The target is an IS3 family transposase from Hymenobacter siberiensis, or possibly one domain of it. The site is a mostly helical surface, with nonpolar side chains set among charged ones and loops at its edges.

Target sequence: MIIKAFCFATTLLRDRPATAPKEVWSTDITYVPMAKGFLYLAAVLDWHSRYVLSWQLSNSLDVGFCLQALADALRHAPAPYIFNSDQGSRFTSLAYEQALLDAGCRISRDGRGRATDNAFIKRLWRTVKWEHIYLIPADDGQHLHQQLTAYFAYYNHRRPHQSLGGQTPAHVYQTNTTFNHNNIT

Starting binder, a 122-residue nanobody: QVQLQESGGGLVQAGGSLRLSCAASGNTFNIIIMGWYRQAPGKERELVAGIWRRGSAFYADSVKGRFTISRDNAKNTVYLQMNSLKPEDTAVYYCAVDARVGYYSPRIYTYWGQGTQVTVSS

Structure prediction before any mutation:
Amino acid sequence: MIIKAFCFATTLLRDRPATAPKEVWSTDITYVPMAKGFLYLAAVLDWHSRYVLSWQLSNSLDVGFCLQALADALRHAPAPYIFNSDQGSRFTSLAYEQALLDAGCRISRDGRGRATDNAFIKRLWRTVKWEHIYLIPADDGQHLHQQLTAYFAYYNHRRPHQSLGGQTPAHVYQTNTTFNHNNIT
Amino acid sequence: QVQLQESGGGLVQAGGSLRLSCAASGNTFNIIIMGWYRQAPGKERELVAGIWRRGSAFYADSVKGRFTISRDNAKNTVYLQMNSLKPEDTAVYYCAVDARVGYYSPRIYTYWGQGTQVTVSS
Repeated sequence: MIIKAFCFATTLLRDRPATAPKEVWSTDITYVPMAKGFLYLAAVLDWHSRYVLSWQLSNSLDVGFCLQALADALRHAPAPYIFNSDQGSRFTSLAYEQALLDAGCRISRDGRGRATDNAFIKRLWRTVKWEHIYLIPADDGQHLHQQLTAYFAYYNHRRPHQSLGGQTPAHVYQTNTTFNHNNIT
Repeated sequence: QVQLQESGGGLVQAGGSLRLSCAASGNTFNIIIMGWYRQAPGKERELVAGIWRRGSAFYADSVKGRFTISRDNAKNTVYLQMNSLKPEDTAVYYCAVDARVGYYSPRIYTYWGQGTQVTVSS
């Protein structure tokens, strides 16, 4: 008996007002086609704001680039109360679970066949692919990296979201961080 | 607080090797990641390699297969073995450690070394 499910996190976030102090992050892997071949893309997403905290490309599907993405996210933002992932072998590996526990996160996983538990990051993949990747396929990995750098900057700072009342992820993320820092309301 | 002391930099010919060391002292109990970054003149600081407390390592693509990161938790020391060095590896190399601070809403705080020069000549 290694890790218990954290179904409470989804329910708690649904019941919390916009100013609630605790945050949930999600991670997932997708693959991204190029003009020739593909790369794996991992990202770490803040649920409340939809803010993309970090991302990494890799030509191999291993735990290493996932751990790098996690490290990058933790350098730029406070660790979440809950970290959610699917039951993929990289995210259930001892190395990844130990990293999350060492960072002070509680671990949550999607139920089998329940895509809605990780819906925000699955929606991120659809958005990235349909708004950019399928329209302007990259020539190679370096070109893809440049494109994604620009796209995630746009996504975080300029793309309005209907579910955020037309606000950008960065605005919602910064506002939530400011409330947690300055006031307990 | 955490203090970092780097060593092992220097001048080496292309194809050569160097081993960097970084010893952490002070409040080292909560260090969860140790690593190396580098900055060449006119460029932004970039990740070279990192290693989690439990030994899982990650690397920048430009150094995979040539560099190996390791750590000795008993000595609170991280090492970077740099083999098959190229002139483009020339940079100031910075040790970095990430420490967990706080219990209920933990923060990760990054401590930086002062850097050590690595120069790879043709």

All structures and binding outcomes here are computed, not measured. Numbering runs sequentially along each chain rather than following an antibody scheme.

At the start, the binder's CDR2 loop lays Trp52 and Phe58 against the target helix spanning Gly64 to Arg75. Binder Arg53 and Arg54 pair with target Asp102 on another helix, while binder Tyr37 and Asp98 hold target Arg75. Each trial edits the working design, meaning the best one so far, and is judged against it.

The first trial is p.Arg100Asn, in CDR3, where the arginine only grazes target Leu101, Asp102, Ala103 and Gly104. Predicted binding gets much worse. The variant has no reliable docked position, so its contacts can't be read. Arginine's reach or charge may matter more than its light touch suggests.

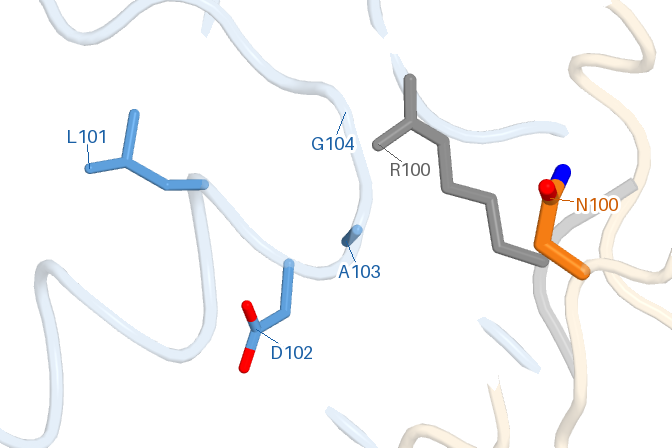
The p.Arg100Asn variant laid onto the earlier pose by target Leu101 to Gly104, with the old side chain gray, the new one orange and target residues blue. Each close-up shows one of several predicted models, with close polar atoms joined by dashes; some don't hold up in repeat predictions, and the text doesn't count them.

With p.Arg100Gln, a longer amide replaces the same arginine beside target Leu101 to Gly104. Predicted affinity is greatly diminished, and again no dependable pose emerges. A little more length than asparagine is apparently not enough in a neutral side chain.

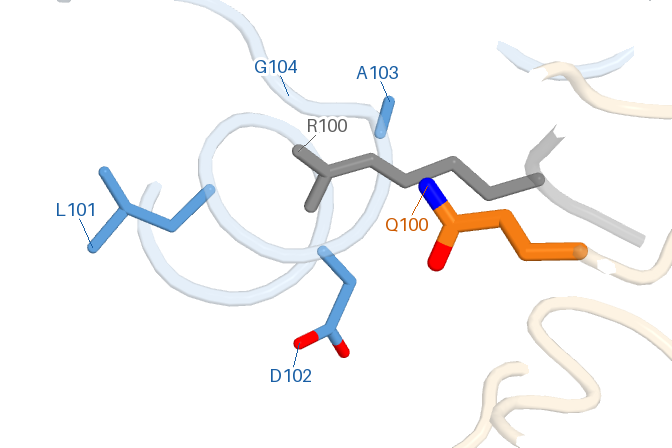
The p.Arg100Gln variant laid onto the earlier pose, with target Leu101 to Gly104.

Next comes p.Ile32Ser, at a CDR1 residue that just brushes target Asp102. Binding drops, per the model. Serine makes no lasting contact with the target, so isoleucine's bulk may help fill the edge of the interface or support the loop.

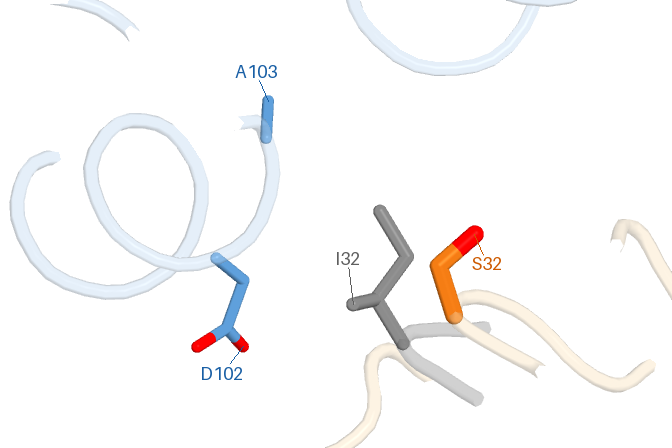
A close-up of p.Ile32Ser with target Asp102 and Ala103.

The edit p.Phe58His changes the ring that rests on target Gly64, Leu67, Gln68 and Ala71. This variant is predicted to bind far less avidly than the working design, and it can't be placed with confidence. Glycine and alanine leave a shallow, nonpolar stretch of helix that probably suits phenylalanine better than a smaller, polar ring.

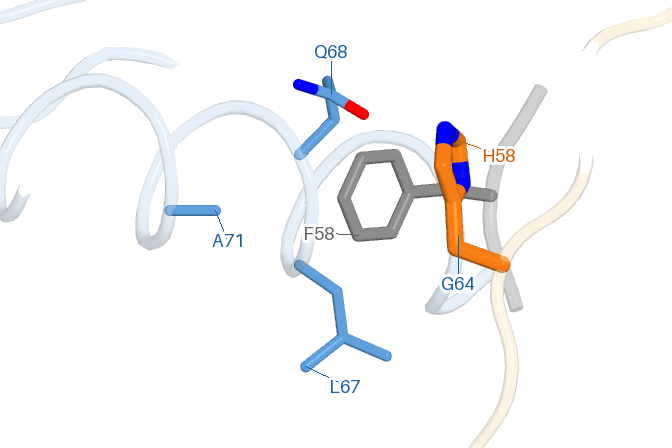
A close-up of p.Phe58His with target Gly64, Leu67, Gln68 and Ala71.

In CDR3, p.Arg107Ser shortens a side chain lying against target Pro78. Here predicted binding gets worse, with no trustworthy pose to inspect. Serine may simply be too short to reach the proline.

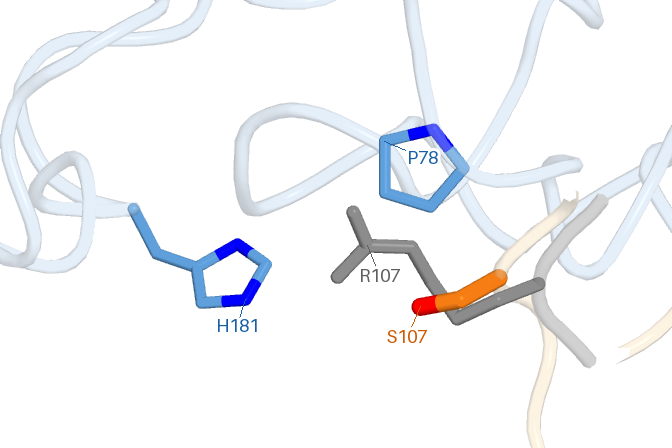
A close-up of p.Arg107Ser with target Pro78 and His181.

The same contact with target Pro78 is tested by p.Arg107His. Predicted affinity is retained, and the working design stays as it is. Histidine still packs on Pro78, and binder Pro106 picks up contacts with target Pro78 and Ala79. Since histidine is usually neutral, size seems to count for more than charge here.

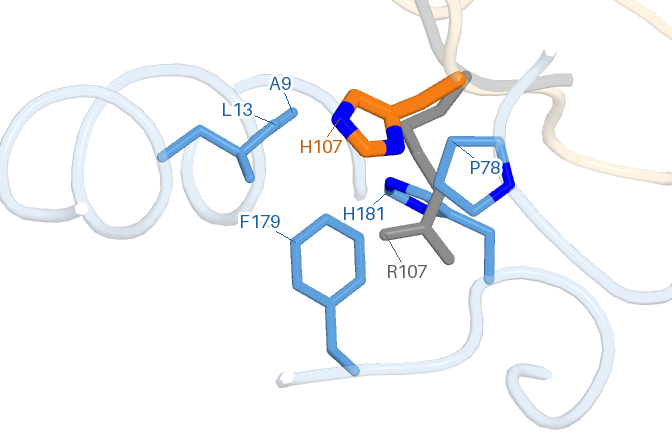
A close-up of p.Arg107His, the old binder laid onto the new pose, with target Pro78, Phe179 and His181 among the residues drawn.

With p.Phe58Ser, the ring covering target Gly64, Leu67, Gln68 and Ala71 gives way to a small hydroxyl side chain. Modelled binding falls sharply, and the complex has no convincing arrangement. Serine presumably leaves that nonpolar surface uncovered.

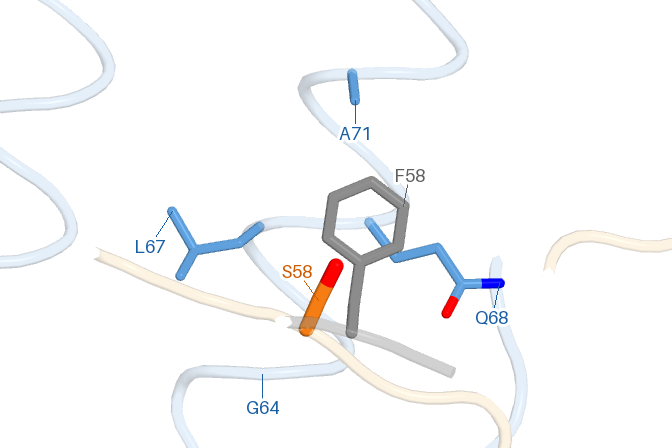
A close-up of p.Phe58Ser with target Gly64, Leu67, Gln68 and Ala71.

The edit p.Arg107Lys swaps the arginine on target Pro78 for another long, positive residue. The variant is expected to bind about as well as the working design, and is not carried forward. Lysine only skims Pro78, while binder Arg54 gains a hydrogen bond to target Gln98. The position seems to accept several sizeable side chains without needing a snug fit.

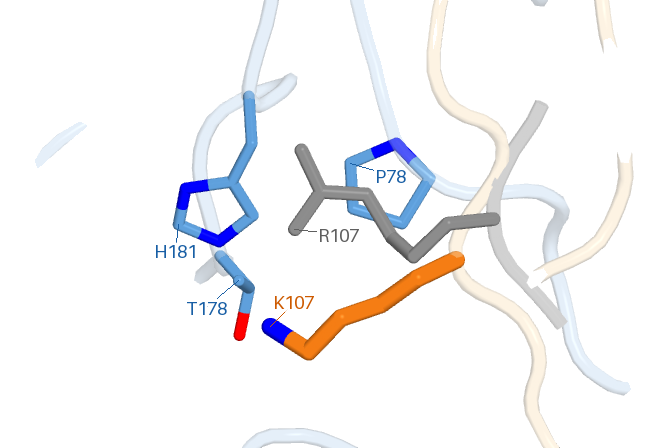
A close-up of p.Arg107Lys with target Pro78, Thr178 and His181.

Then p.Arg100Gly removes the side chain that lightly touches target Leu101 to Gly104. Predicted binding gets much worse, again without a reliable pose. Glycine and both amides lack arginine's charge and length. Either could matter, since the target helix ends here, and the exposed carbonyls at a helix's C-terminus welcome a positive hydrogen-bond donor.

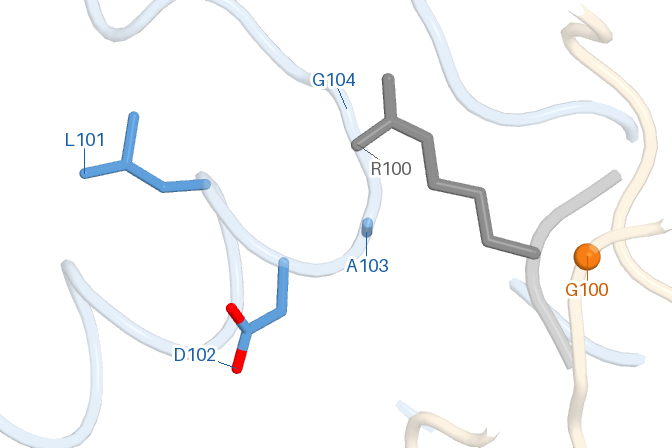
The p.Arg100Gly variant laid onto the earlier pose, with target Leu101 to Gly104.

The edit p.Trp52Phe shrinks the aromatic residue packed against target Leu67, Leu70, Ala71, Leu74 and Ala99. Predicted affinity improves, and this becomes the working design. Phenylalanine gives up Leu74, keeps the other contacts and adds target Asp102. Binder Arg100 now hydrogen bonds to the backbone of target Ala103. The smaller ring may sit better between the helices, letting the neighbouring loops settle in.

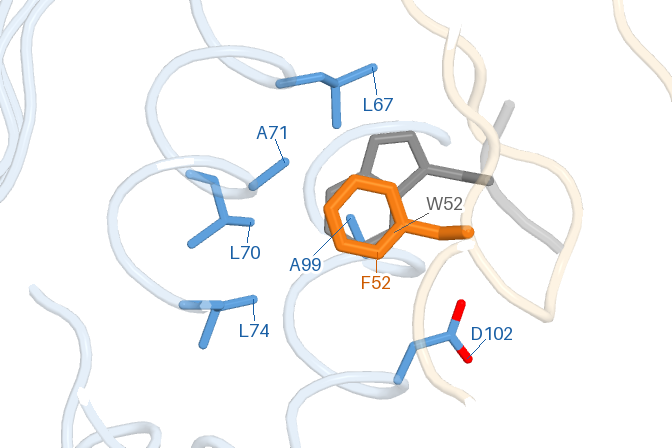
A close-up of p.Trp52Phe with target Leu67, Leu70, Ala71, Leu74, Ala99 and Asp102.

In CDR3, p.Tyr103Arg replaces a tyrosine that has no steady contact with the target. Binding rises, per the model, and the edit joins Phe52 in the working design. The arginine makes no steady contact either, so contacts don't explain the gain. An effect on loop shape or overall charge is possible.

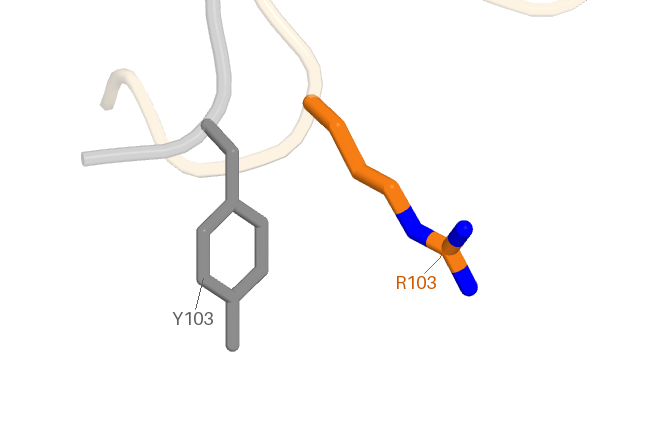
A close-up of p.Tyr103Arg, the old binder laid onto the new pose, with no target residue near enough to draw.

By now binder Pro106 packs on target Pro78 and Ala79 and shares a backbone hydrogen bond with Ala79, and p.Pro106Tyr puts a large aromatic there. The variant is predicted to bind less avidly than the working design. Tyrosine keeps Pro78 but loses both interactions with Ala79. Proline's rigidity probably holds the loop where the backbones can pair.

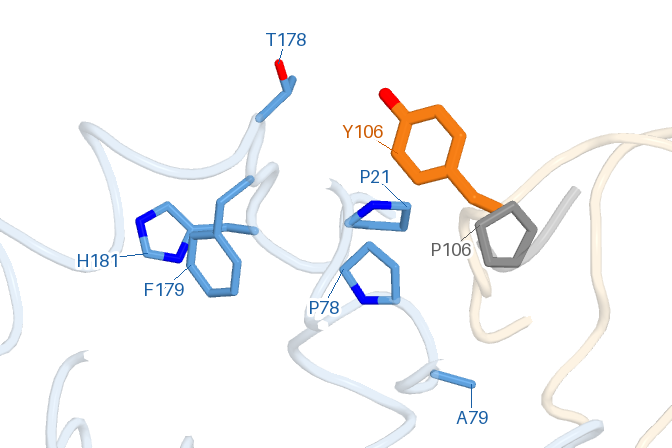
A close-up of p.Pro106Tyr with target Pro78 and Ala79 among the residues drawn.

The edit p.Ile32Phe enlarges a residue that now packs on target Asp102. Predicted binding gets worse. The ring contacts target Leu74 instead, binder Ile108 shifts from Leu74 to target Arg75, and binder Pro106 loses its backbone bond to target Ala79. Phenylalanine seems to crowd CDR3, and with serine also faring worse, a medium-sized side chain looks the best fit.

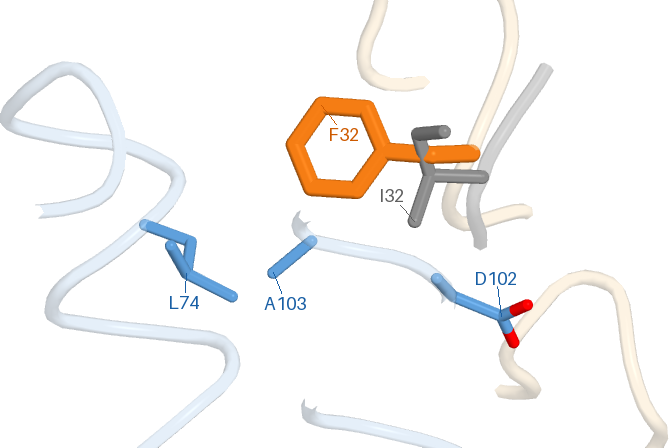
A close-up of p.Ile32Phe with target Leu74, Asp102 and Ala103.

With p.Phe52Leu, an aliphatic side chain replaces the ring on target Leu67, Leu70, Ala71, Ala99 and Asp102. Predicted affinity is greatly diminished, and no credible pose is found. Being nonpolar is apparently not enough. The spot seems to need a flat aromatic face, with phenylalanine a better size than tryptophan.

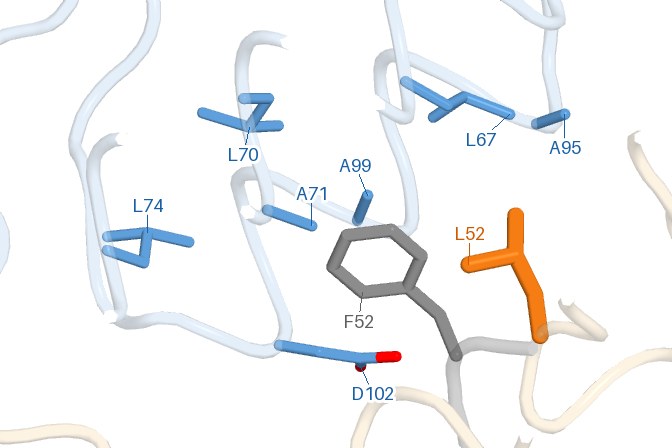
A close-up of p.Phe52Leu with target Leu67, Leu70, Ala71, Ala99 and Asp102 among the residues drawn.

Next is p.Arg54Leu. This arginine packs on target Gln98 and Asp102, and makes both a salt bridge and a backbone hydrogen bond to Asp102. Modelled binding drops steeply. Leucine keeps the packing but neither polar interaction, which likely accounts for the loss. Binder Arg53 forms a salt bridge with Asp102 instead, but that does not make up the difference.

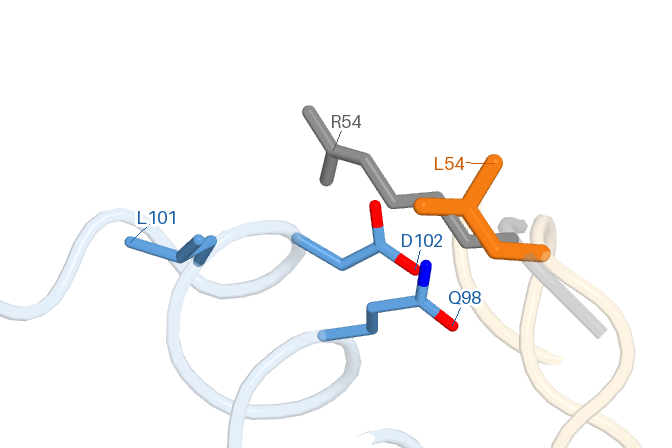
A close-up of p.Arg54Leu with target Gln98, Leu101 and Asp102.

The edit p.Ile108Gln puts a polar residue where isoleucine leans on target Leu74. The variant is expected to bind about as well as the working design, which is kept. Glutamine still packs on Leu74 and adds a hydrogen bond to its backbone. That bond may just offset the cost of taking an amide away from water.

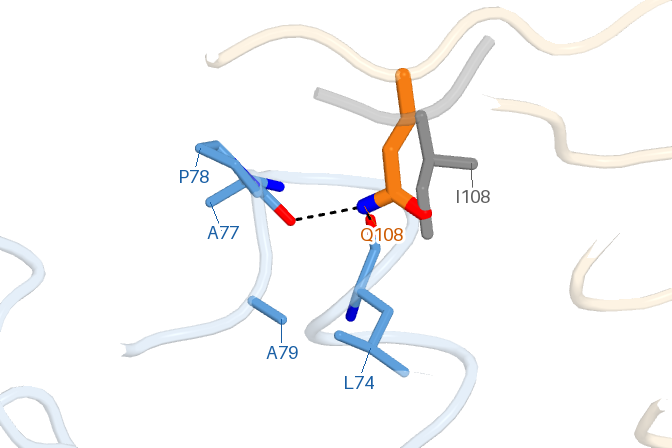
A close-up of p.Ile108Gln with target Leu74, Ala77, Pro78 and Ala79.

Back in CDR2, p.Phe58Leu replaces the ring on target Gly64, Leu67, Gln68 and Ala71 with a branched, nonpolar side chain. Predicted binding gets much worse. Leucine touches only Leu67 and Gln68, and binder Phe52 loses its contacts with target Leu67 and Ala71. Together with the histidine and serine trials, this suggests that a broad, nonpolar ring is needed, both to cover the helix and to keep Phe52 seated.

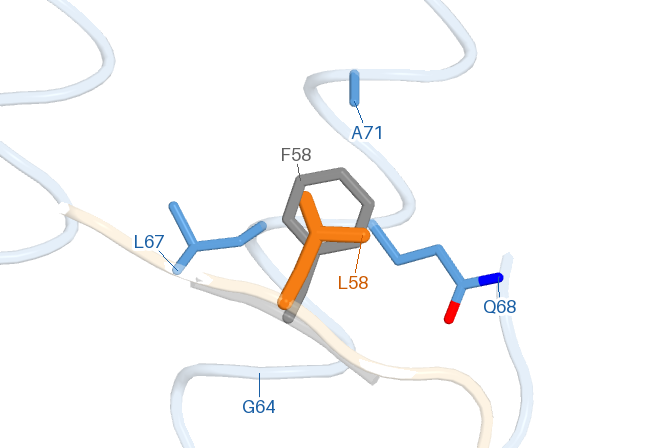
A close-up of p.Phe58Leu with target Gly64, Leu67, Gln68 and Ala71.

With p.Thr110Ser, a methyl group comes off a residue that hydrogen bonds to target Arg75. Predicted affinity is retained, and the edit is not adopted. Serine keeps the bond, and binder Trp112 comes to rest on Arg75. The hydroxyl appears to be the useful part.

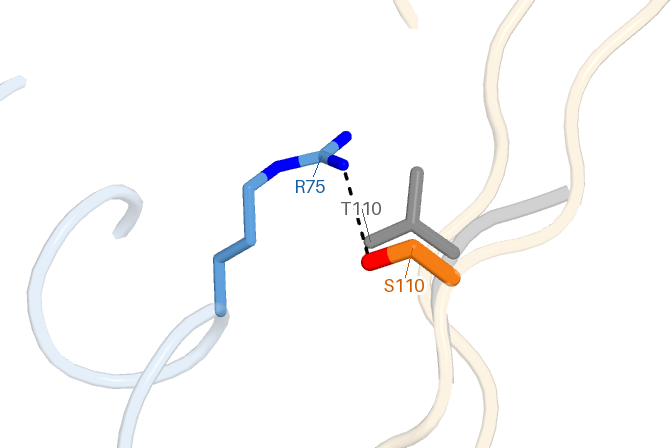
A close-up of p.Thr110Ser with target Arg75.

The best design overall is p.Trp52Phe/p.Tyr103Arg. It is predicted to bind far better than the starting nanobody, and its interface is modelled with confidence.

Final sequence: QVQLQESGGGLVQAGGSLRLSCAASGNTFNIIIMGWYRQAPGKERELVAGIFRRGSAFYADSVKGRFTISRDNAKNTVYLQMNSLKPEDTAVYYCAVDARVGRYSPRIYTYWGQGTQVTVSS

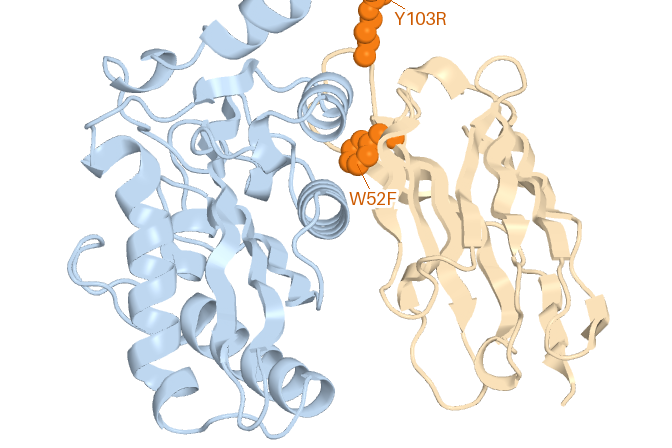
The whole final complex, with the target pale blue, the binder pale orange and the side chains changed from the start as orange spheres.

For this target, the predictions favor phenylalanine at binder positions 52 and 58, covering the helical surface around target Leu67 and Ala71. They favor arginine at 54 to pair with target Asp102, and at 100 to reach the backbone of target Ala103. Around that core, they favor isoleucine at 32, proline at 106 against target Pro78 and Ala79, and arginine over tyrosine at 103, the last for reasons the contacts don't reveal. Target Arg75 is held by binder Tyr37 and Asp98, both untested, and by a hydroxyl at 110.

There is room to vary at 107 (arginine, histidine or lysine), 108 (isoleucine or glutamine) and 110 (threonine or serine). The predictions argue against leucine in place of either phenylalanine, polar residues at 58, neutral replacements for Arg54 or Arg100, serine at 32 or 107, and bulky rings at 32 or 106.